The target was a DUF3859 domain-containing protein from Roseobacteraceae. Its binding site was a surface made mostly of strands and loops, with small hydrophobic patches set among polar and charged groups. The starting design was a helical minibinder of 71 residues.

Target sequence: MIRRAAALLLPILLAGLPALAEPPRSFTRDPVVLVDHGIICQTTPEGAREAPDTLAGHINLIRQSQDMDITTRVVPAKLGISFGVKFMLAPGSGSQQVQVVVRHPPMGPEGIERESWTATPDETGPSLNLFSFEHPFEMQPGPWSFTLLQEGEVLMEQHFEVVSELAAPAVLSACYGQDFVS

Starting binder: MTLDEVIEQNAERLRRQAERRLGRRLSDEGTSILKAIYKAFFEDGEDYSIDELVEALEELGEDASLVEDDE

Co-folded model of the target and the binder:
Amino acid sequence: MIRRAAALLLPILLAGLPALAEPPRSFTRDPVVLVDHGIICQTTPEGAREAPDTLAGHINLIRQSQDMDITTRVVPAKLGISFGVKFMLAPGSGSQQVQVVVRHPPMGPEGIERESWTATPDETGPSLNLFSFEHPFEMQPGPWSFTLLQEGEVLMEQHFEVVSELAAPAVLSACYGQDFVS
Amino acid sequence: MTLDEVIEQNAERLRRQAERRLGRRLSDEGTSILKAIYKAFFEDGEDYSIDELVEALEELGEDASLVEDDE
């Protein structure tokens, strides 16, 4: 924290200079509490519901108590990997509907860069929201992000980088053990 | 489940991720320091990863007491 607090203060101290281009930053705003972000090595969907604003037309229903296997921003492009965010609302917020928006490099024949679905987080426990690589065309390398929107306000943004499978050997080792990594 | 319980469960999960990354079990002191690092990142709203938590732990752990001997 101390070193990160100093890094954050450095851009503020430079406010009198021309704005510099900076990489996208992840953030949260009340009432969202981001509990974790990263990878789930394998999921066991309990069903699906319609999500007309996704390429698949649905999202998988996953046990909301499932934990991230690896807390990371680097995601290997490997079939069966899921990644995303786990969040809840601050005490006193009750239950609220938000839109989860995933942005990614162009995907499919129409070059879609944005998919979304609704979620209804509350203050009693975290909600798990993932993108799962189920088809090879989904595994587009490059910048991805998850954003929570509510009534035109951005309440959370979490960035990821999807990389070739060979560029993330530590993730593969954590998910599948050393015998899997050649 | 309360927010405090959620945070503590996540801290324990991150301890296990850290031990896997290090190839070593953390001592009680190492565990306490890792969890304090995580909670500090969480309270500041910092974007973090297991790599960054382990790096911070190793920086603070210049003393040899942060890990246990293998078996």

Binder helix 1 lay against target V35, M88 and the loop from D67 to T71, while binder residues 47 to 52 gathered around target H37, T71 and R73. All structures and effects on binding were computed predictions, not measurements. Each variant was compared with its parent, the best design up to that point. Residues belong to the binder unless identified as the target's.

## Variant 1: N10R, R13H, F42M

N10 hydrogen-bonded to the backbone of target V35, R13 formed a salt bridge with target D67, and F42 rested on target V33. Together, the substitutions were expected to weaken binding greatly, and the parent was kept.

The binder shifted on the site. R10 and H13 still touched their partners, but without the hydrogen bond or salt bridge, and M42 only grazed the target. Losing two polar links and an aromatic contact at once probably explained the decline.

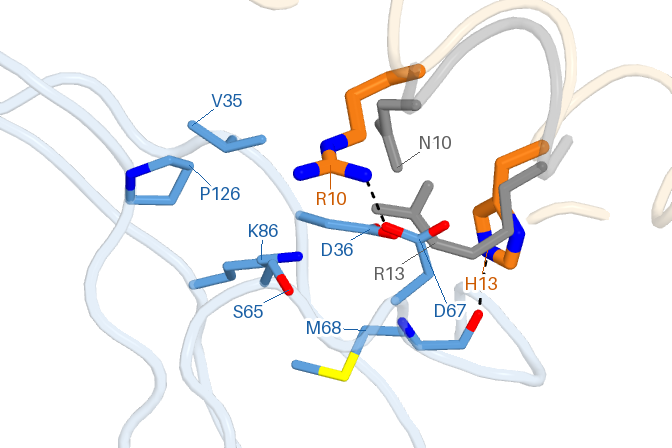
N10R and R13H near target V35, D36 and D67, with old side chains in gray, new ones in orange and target residues in blue. The close-ups each come from a single predicted structure, whose polar contacts are dashed; only those that persist from model to model count as bonds in the text.

## Variant 2: N10L, E46L, E52A

N10 bonded to the target backbone, E46 brushed target R4, and E52 paired with target R73. Predicted affinity after these substitutions was sharply reduced, and they were discarded.

No reliable binding pose emerged. Leucine and alanine side chains cannot supply hydrogen bonds or salt bridges, which may have mattered on so polar a site.

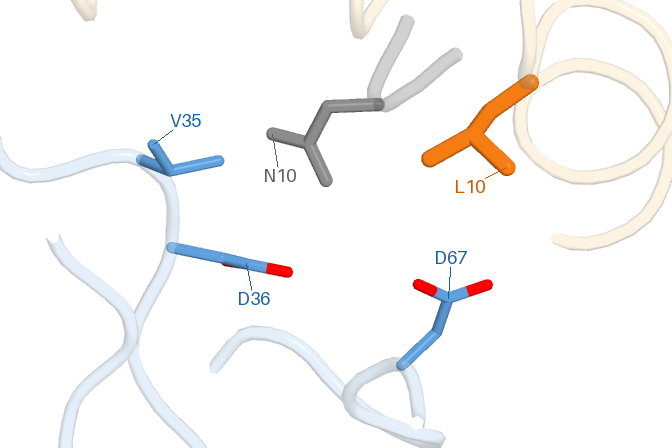
N10L overlaid on the parent's pose, near target V35, D36 and D67.

## Variant 3: G45R

G45, in the loop after helix 2, had no consistent contact with the target. The modelled interaction of the G45R variant gained strength over the parent, and this variant became the new parent.

R45 hydrogen-bonded to target T28 and formed a salt bridge with target D30. The long, positively charged side chain apparently reached partners that glycine could not, without giving up an existing contact.

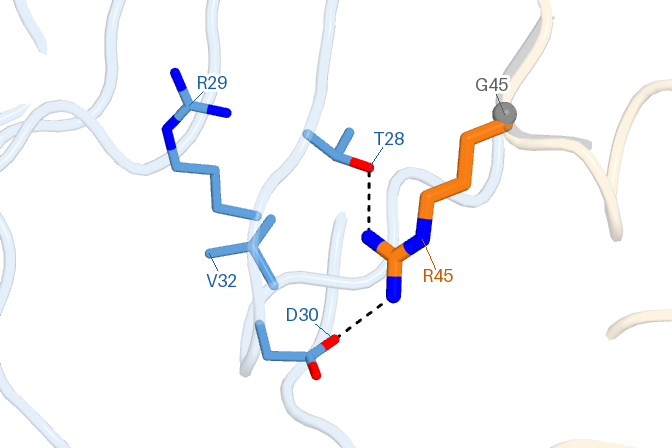
G45R beside target T28, R29 and D30.

## Variant 4: L3D, Y48L, S49D

L3 lightly touched target V33 and M88, and S49 skimmed target T71 to R73. Y48 lay against target H37 and T71, its backbone bonding to target H37 and R73. The set could be regarded as neutral for predicted binding and was not carried forward.

D3 and L48 made only faint contacts, but D49 gained a salt bridge with target R73 and hydrogen bonds to that residue's backbone and to target H37. Gains at position 49 may have offset losses at 48.

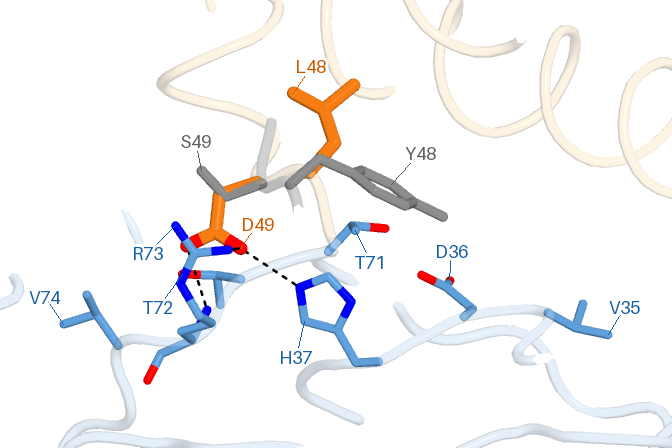
S49D and Y48L near target H37, T71, T72 and R73.

## Variant 5: Q17M, R45T, S49Q

Q17 packed against target I70 and hydrogen-bonded to both the backbone and side chain of target T71. R45 held target T28 and D30, while S49 made only light contact. The variant's predicted affinity sank far below that of the parent, which was retained.

The binder could not be placed with confidence. Methionine lacks glutamine's amide, and threonine lacks arginine's reach and charge, so two polar attachments were probably lost together.

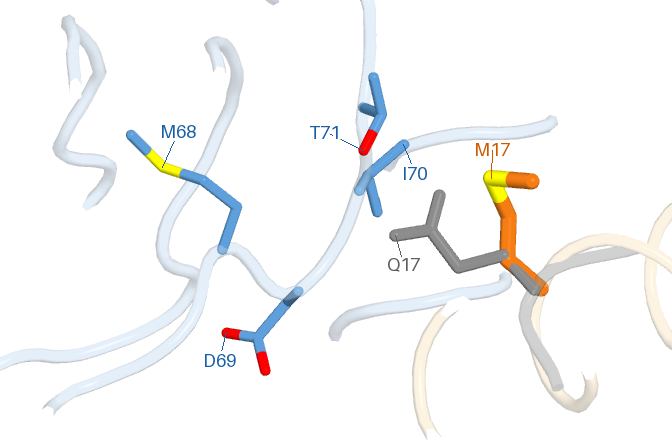
Q17M overlaid on the parent's pose, beside target I70 and T71.

## Variant 6: V6M, Q17S, R21Q

V6 sat on target V35, Q17 engaged target I70 and T71, and R21 grazed target A170. This combination was expected to weaken binding severely and was dropped.

There was no dependable pose to inspect. Serine can form hydrogen bonds but may have been too short to replace Q17, although the other substitutions could also have contributed.

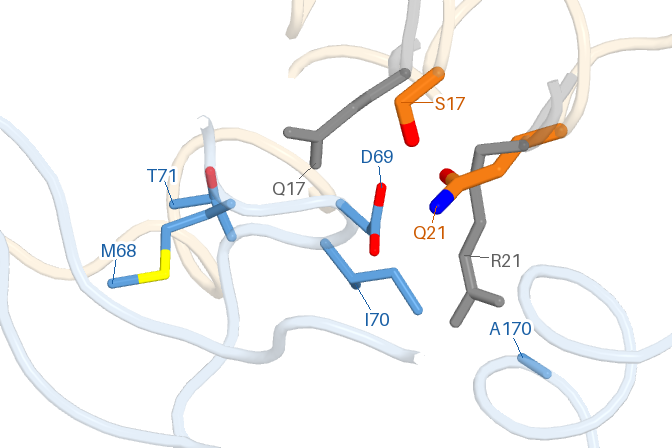
Q17S and R21Q overlaid on the parent's pose, with target I70, T71 and A170.

## Variant 7: N10Q, S49D, L60Y

N10 bonded to the backbone of target V35, S49 lay loosely beside target T71 to R73, and L60 in helix 3 had no regular target partner. Computed affinity after the three substitutions improved, and the variant became the parent, with R45 still in place.

Q10, one methylene longer than asparagine, packed against target V35 and D36 and hydrogen-bonded to the latter. D49 settled against target T72 and R73, pairing its negative charge with the arginine. Y60 made no lasting contact. Positions 10 and 49 thus offered the likelier explanations, but neither was tested alone.

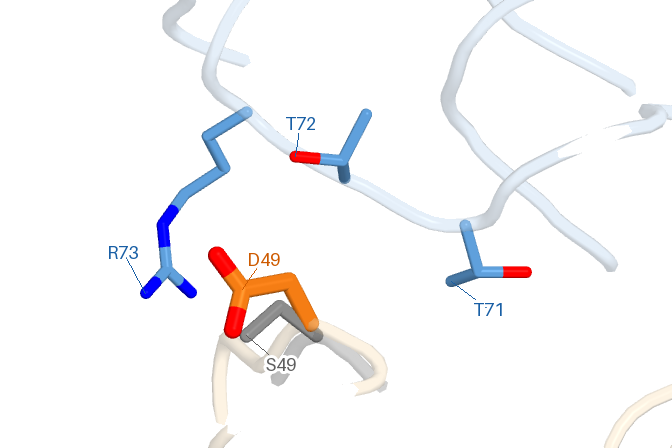
S49D beside target T71, T72 and R73.

## Variant 8: R20K, D47Y, D49S

R20 bonded to the backbone of target D69 and touched target A174. D47 hydrogen-bonded to target S26 and Q158, and both D47 and D49 formed salt bridges with target R73. The variant's modelled interaction kept roughly the strength of the parent, which stayed in place.

K20 bonded to the backbone of target A174. Both salt bridges disappeared, but Y47 spread over target S26, F27, T28 and L34 and hydrogen-bonded to the threonine. This broader packing may have compensated for the lost charge pairs.

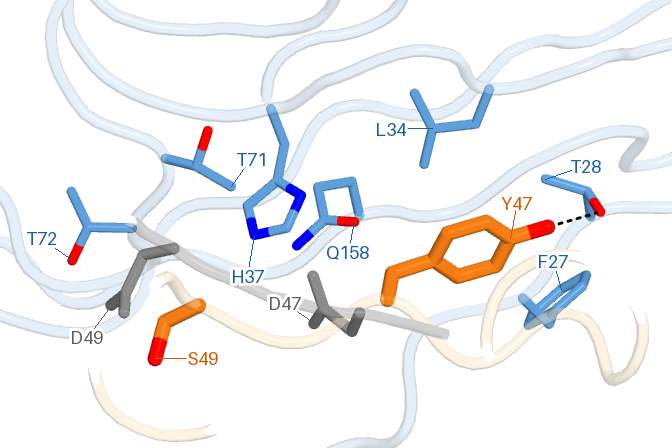
D47Y and D49S with target F27, T28, L34, H37 and T72.

## Variant 9: R45H, Y48A, D49L

R45 engaged target T28 and D30, Y48 covered target H37 and T71, and D49 paired with target R73. The substitutions amounted to a large downgrade in predicted binding and were rejected.

No convincing pose was found. A shorter side chain at 45, no ring at 48 and no charge at 49 plausibly left the loop with too few attachments.

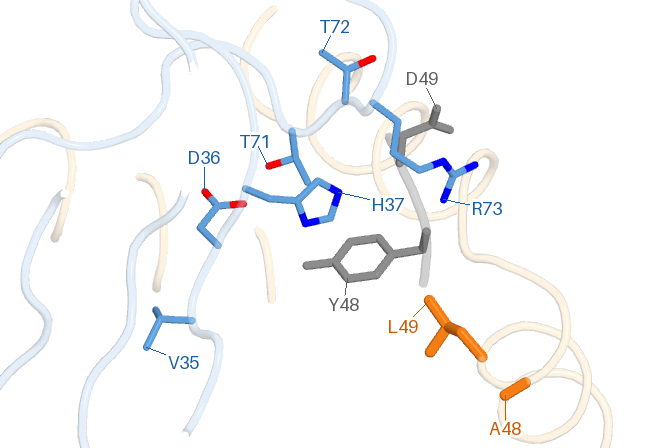
Y48A and D49L overlaid on the parent's pose, near target H37, T71 and R73.

## Variant 10: R21F

R21, in helix 1, only just reached target I70 and A170. The R21F variant's predicted affinity stayed about level with the parent's, and R21 was kept.

F21 found no stable contact. Such different side chains performing alike suggested that the position contributed little to the interface.

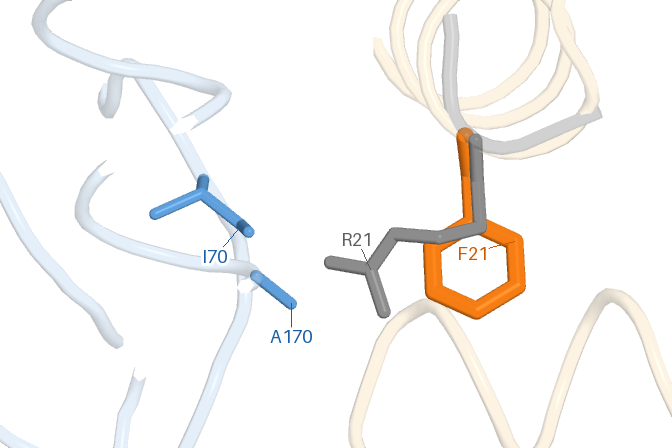
R21F near target I70 and A170.

## Variant 11: V6Q, Q17S, Y48K

V6 packed against target V35 and M88, while Q17 and Y48 both met target T71, the tyrosine also contacting target H37 and R73. These substitutions were expected to weaken binding greatly, so the parent stood.

The pose was too uncertain to interpret. Possible causes included a polar group on a hydrophobic patch, the shortened side chain at 17, and a positive charge near target R73.

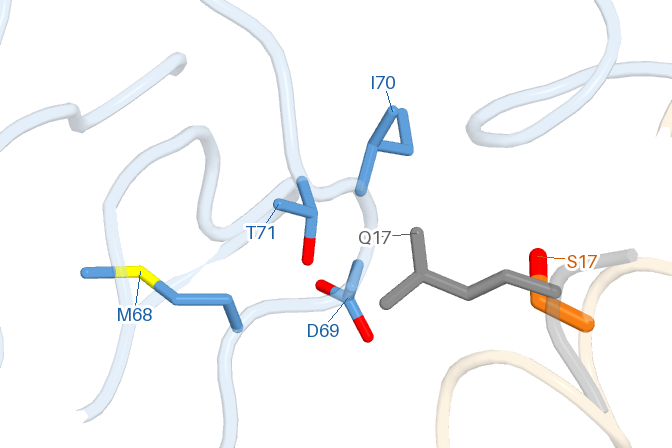
Q17S overlaid on the parent's pose, beside target M68 to T71.

## Variant 12: D47P

D47 linked the binder's loop to target S26, Q158 and R73. Predicted affinity after D47P was essentially unchanged, and the substitution was not adopted.

P47 gave up those links and leaned on target R25. Meanwhile, E46 gained a salt bridge with the same arginine, and D49 a hydrogen bond to target H37. The neighboring acids may have made up the difference, showing how a well-connected residue can still be replaceable.

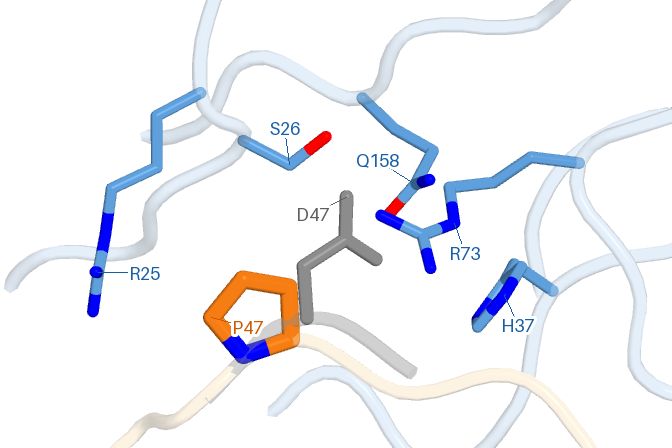
D47P among target R25, S26, R73 and Q158.

## Variant 13: D44A

D44, in helix 2, made no persistent contact with the target. D44A represented a large downgrade in modelled binding, and the aspartate was retained.

A44 had no steady contact either, yet the binder moved. Q10 lost its hold on target D36, and R13 switched its salt bridge from target D67 to D36. The contacts did not explain this movement; D44 may have helped to shape the helix and the following loop.

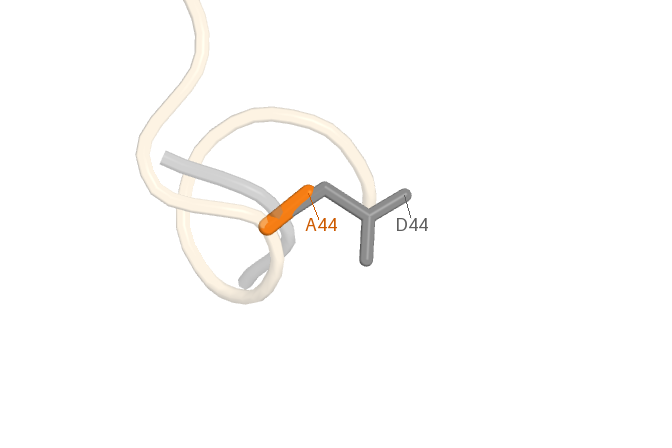
D44A, with the parent overlaid on the variant's pose and no target residue near enough to draw.

## Variant 14: D49E

D49 lay against target T72 and formed a salt bridge with target R73. The D49E variant's computed affinity remained close to that of the parent, which was kept.

E49 preserved the salt bridge and added hydrogen bonds to target T72 and the backbone of target R73. Either acid seemed to suit the position, and the extra bonds brought no evident benefit.

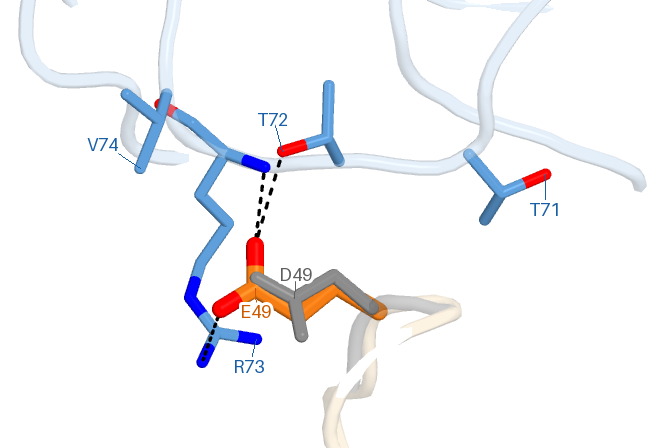
D49E beside target T71 to V74.

## Variant 15: V6L, D47R, I50R

V6 touched target V35 and M88, D47 bound target S26, Q158 and R73, and I50 shared a backbone hydrogen bond with target T71. The variant's predicted interaction lost much of the parent's strength, and it was set aside.

In a shifted pose, L6 met target P126, R47 scarcely reached target R25, and R50 lay on target L34. Since tyrosine and proline had been tolerated at 47, loss of that acid alone was an unlikely cause. Repulsion between the new arginines and target R73 was one possibility.

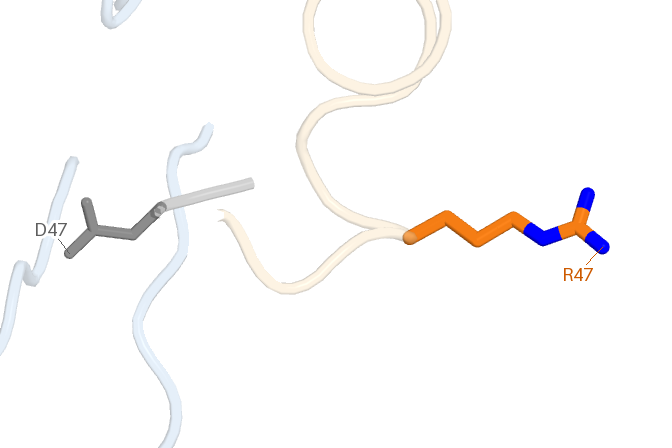
D47R, with the parent overlaid on the variant's pose and no target residue near enough to draw.

## Variant 16: Y48F, I50R, E52R

Y48 rested on target H37 and T71, the I50 backbone bonded to target T71, and E52 paired with target R73. The set was expected to weaken binding markedly and was not kept.

No trustworthy pose was obtained. Phenylalanine preserved the ring at 48, so suspicion fell more on the two arginines, one of which reversed a charge facing target R73.

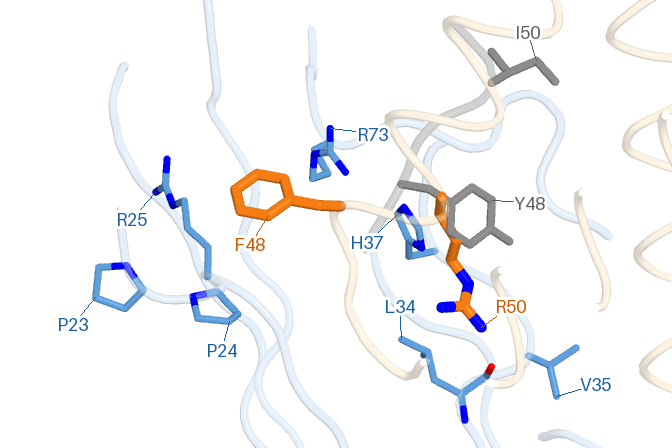
Y48F and I50R overlaid on the parent's pose, with target R25, L34, H37 and R73.

## Variant 17: Q10N, Q17E, G23R

Q10 contacted target V35 and D36, Q17 hydrogen-bonded to target T71, and G23, in a loop, brushed target F180. The variant's predicted affinity fell far below the parent's, and the parent was retained.

The binder's placement was again uncertain. Asparagine at 10 had supported a pose in earlier designs, which pointed toward Q17E or G23R. Charged glutamate cannot donate hydrogen bonds as glutamine does, and it would have sat near the acidic target D69.

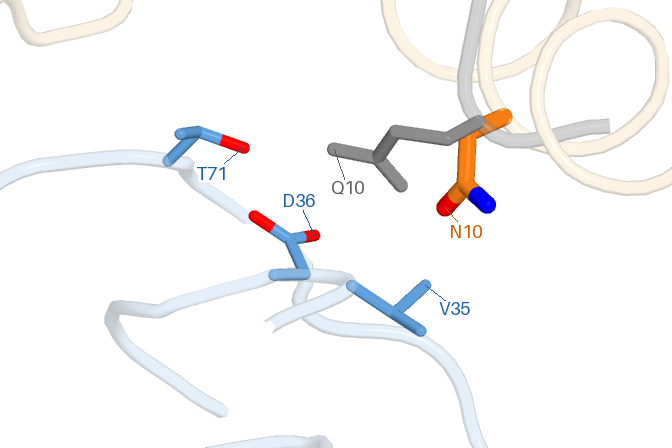
Q10N overlaid on the parent's pose, near target V35, D36 and T71.

## The final design and the site's preferences

The best design was variant 7, carrying N10Q, G45R, S49D and L60Y. It was predicted to bind far better than the starting design, with a confidently modelled interface.

Final binder: MTLDEVIEQQAERLRRQAERRLGRRLSDEGTSILKAIYKAFFEDREDYDIDELVEALEEYGEDASLVEDDE

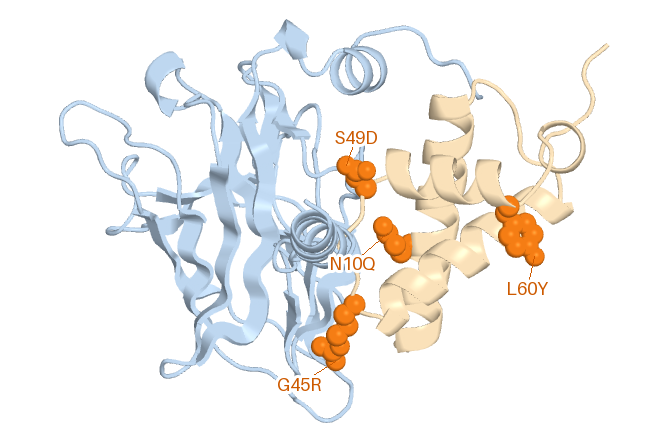
The final complex, with the target in pale blue, the binder in pale orange and the side chains that differ from the start as orange spheres.

Along helix 1, the predictions favored valine at 6 against target V35 and M88, glutamine at 10 reaching target D36, arginine at 13 opposite target D67, and glutamine at 17 bonding to target T71. Every variant that replaced Q17 fared much worse, although each also carried other substitutions. L14 and, from helix 2, F42 added hydrophobic contacts with target T71 and V33, respectively.

Around the loop before helix 3, the predictions favored complementary charges. Arginine at 45, facing target T28 and D30, gave the only gain traced to a single substitution. Acids at 49 and 52 suited target R73, with aspartate and glutamate serving equally at 49, while Y48 and I50 supplied backbone hydrogen bonds. Position 47 accepted proline and, alongside other changes, tyrosine; position 48 accepted leucine in a variant that also gained D49.

The predictions argued against adding positive charge near target R73, removing several polar contacts at once, or replacing D44 with alanine, even though that aspartate had no steady partner on the target.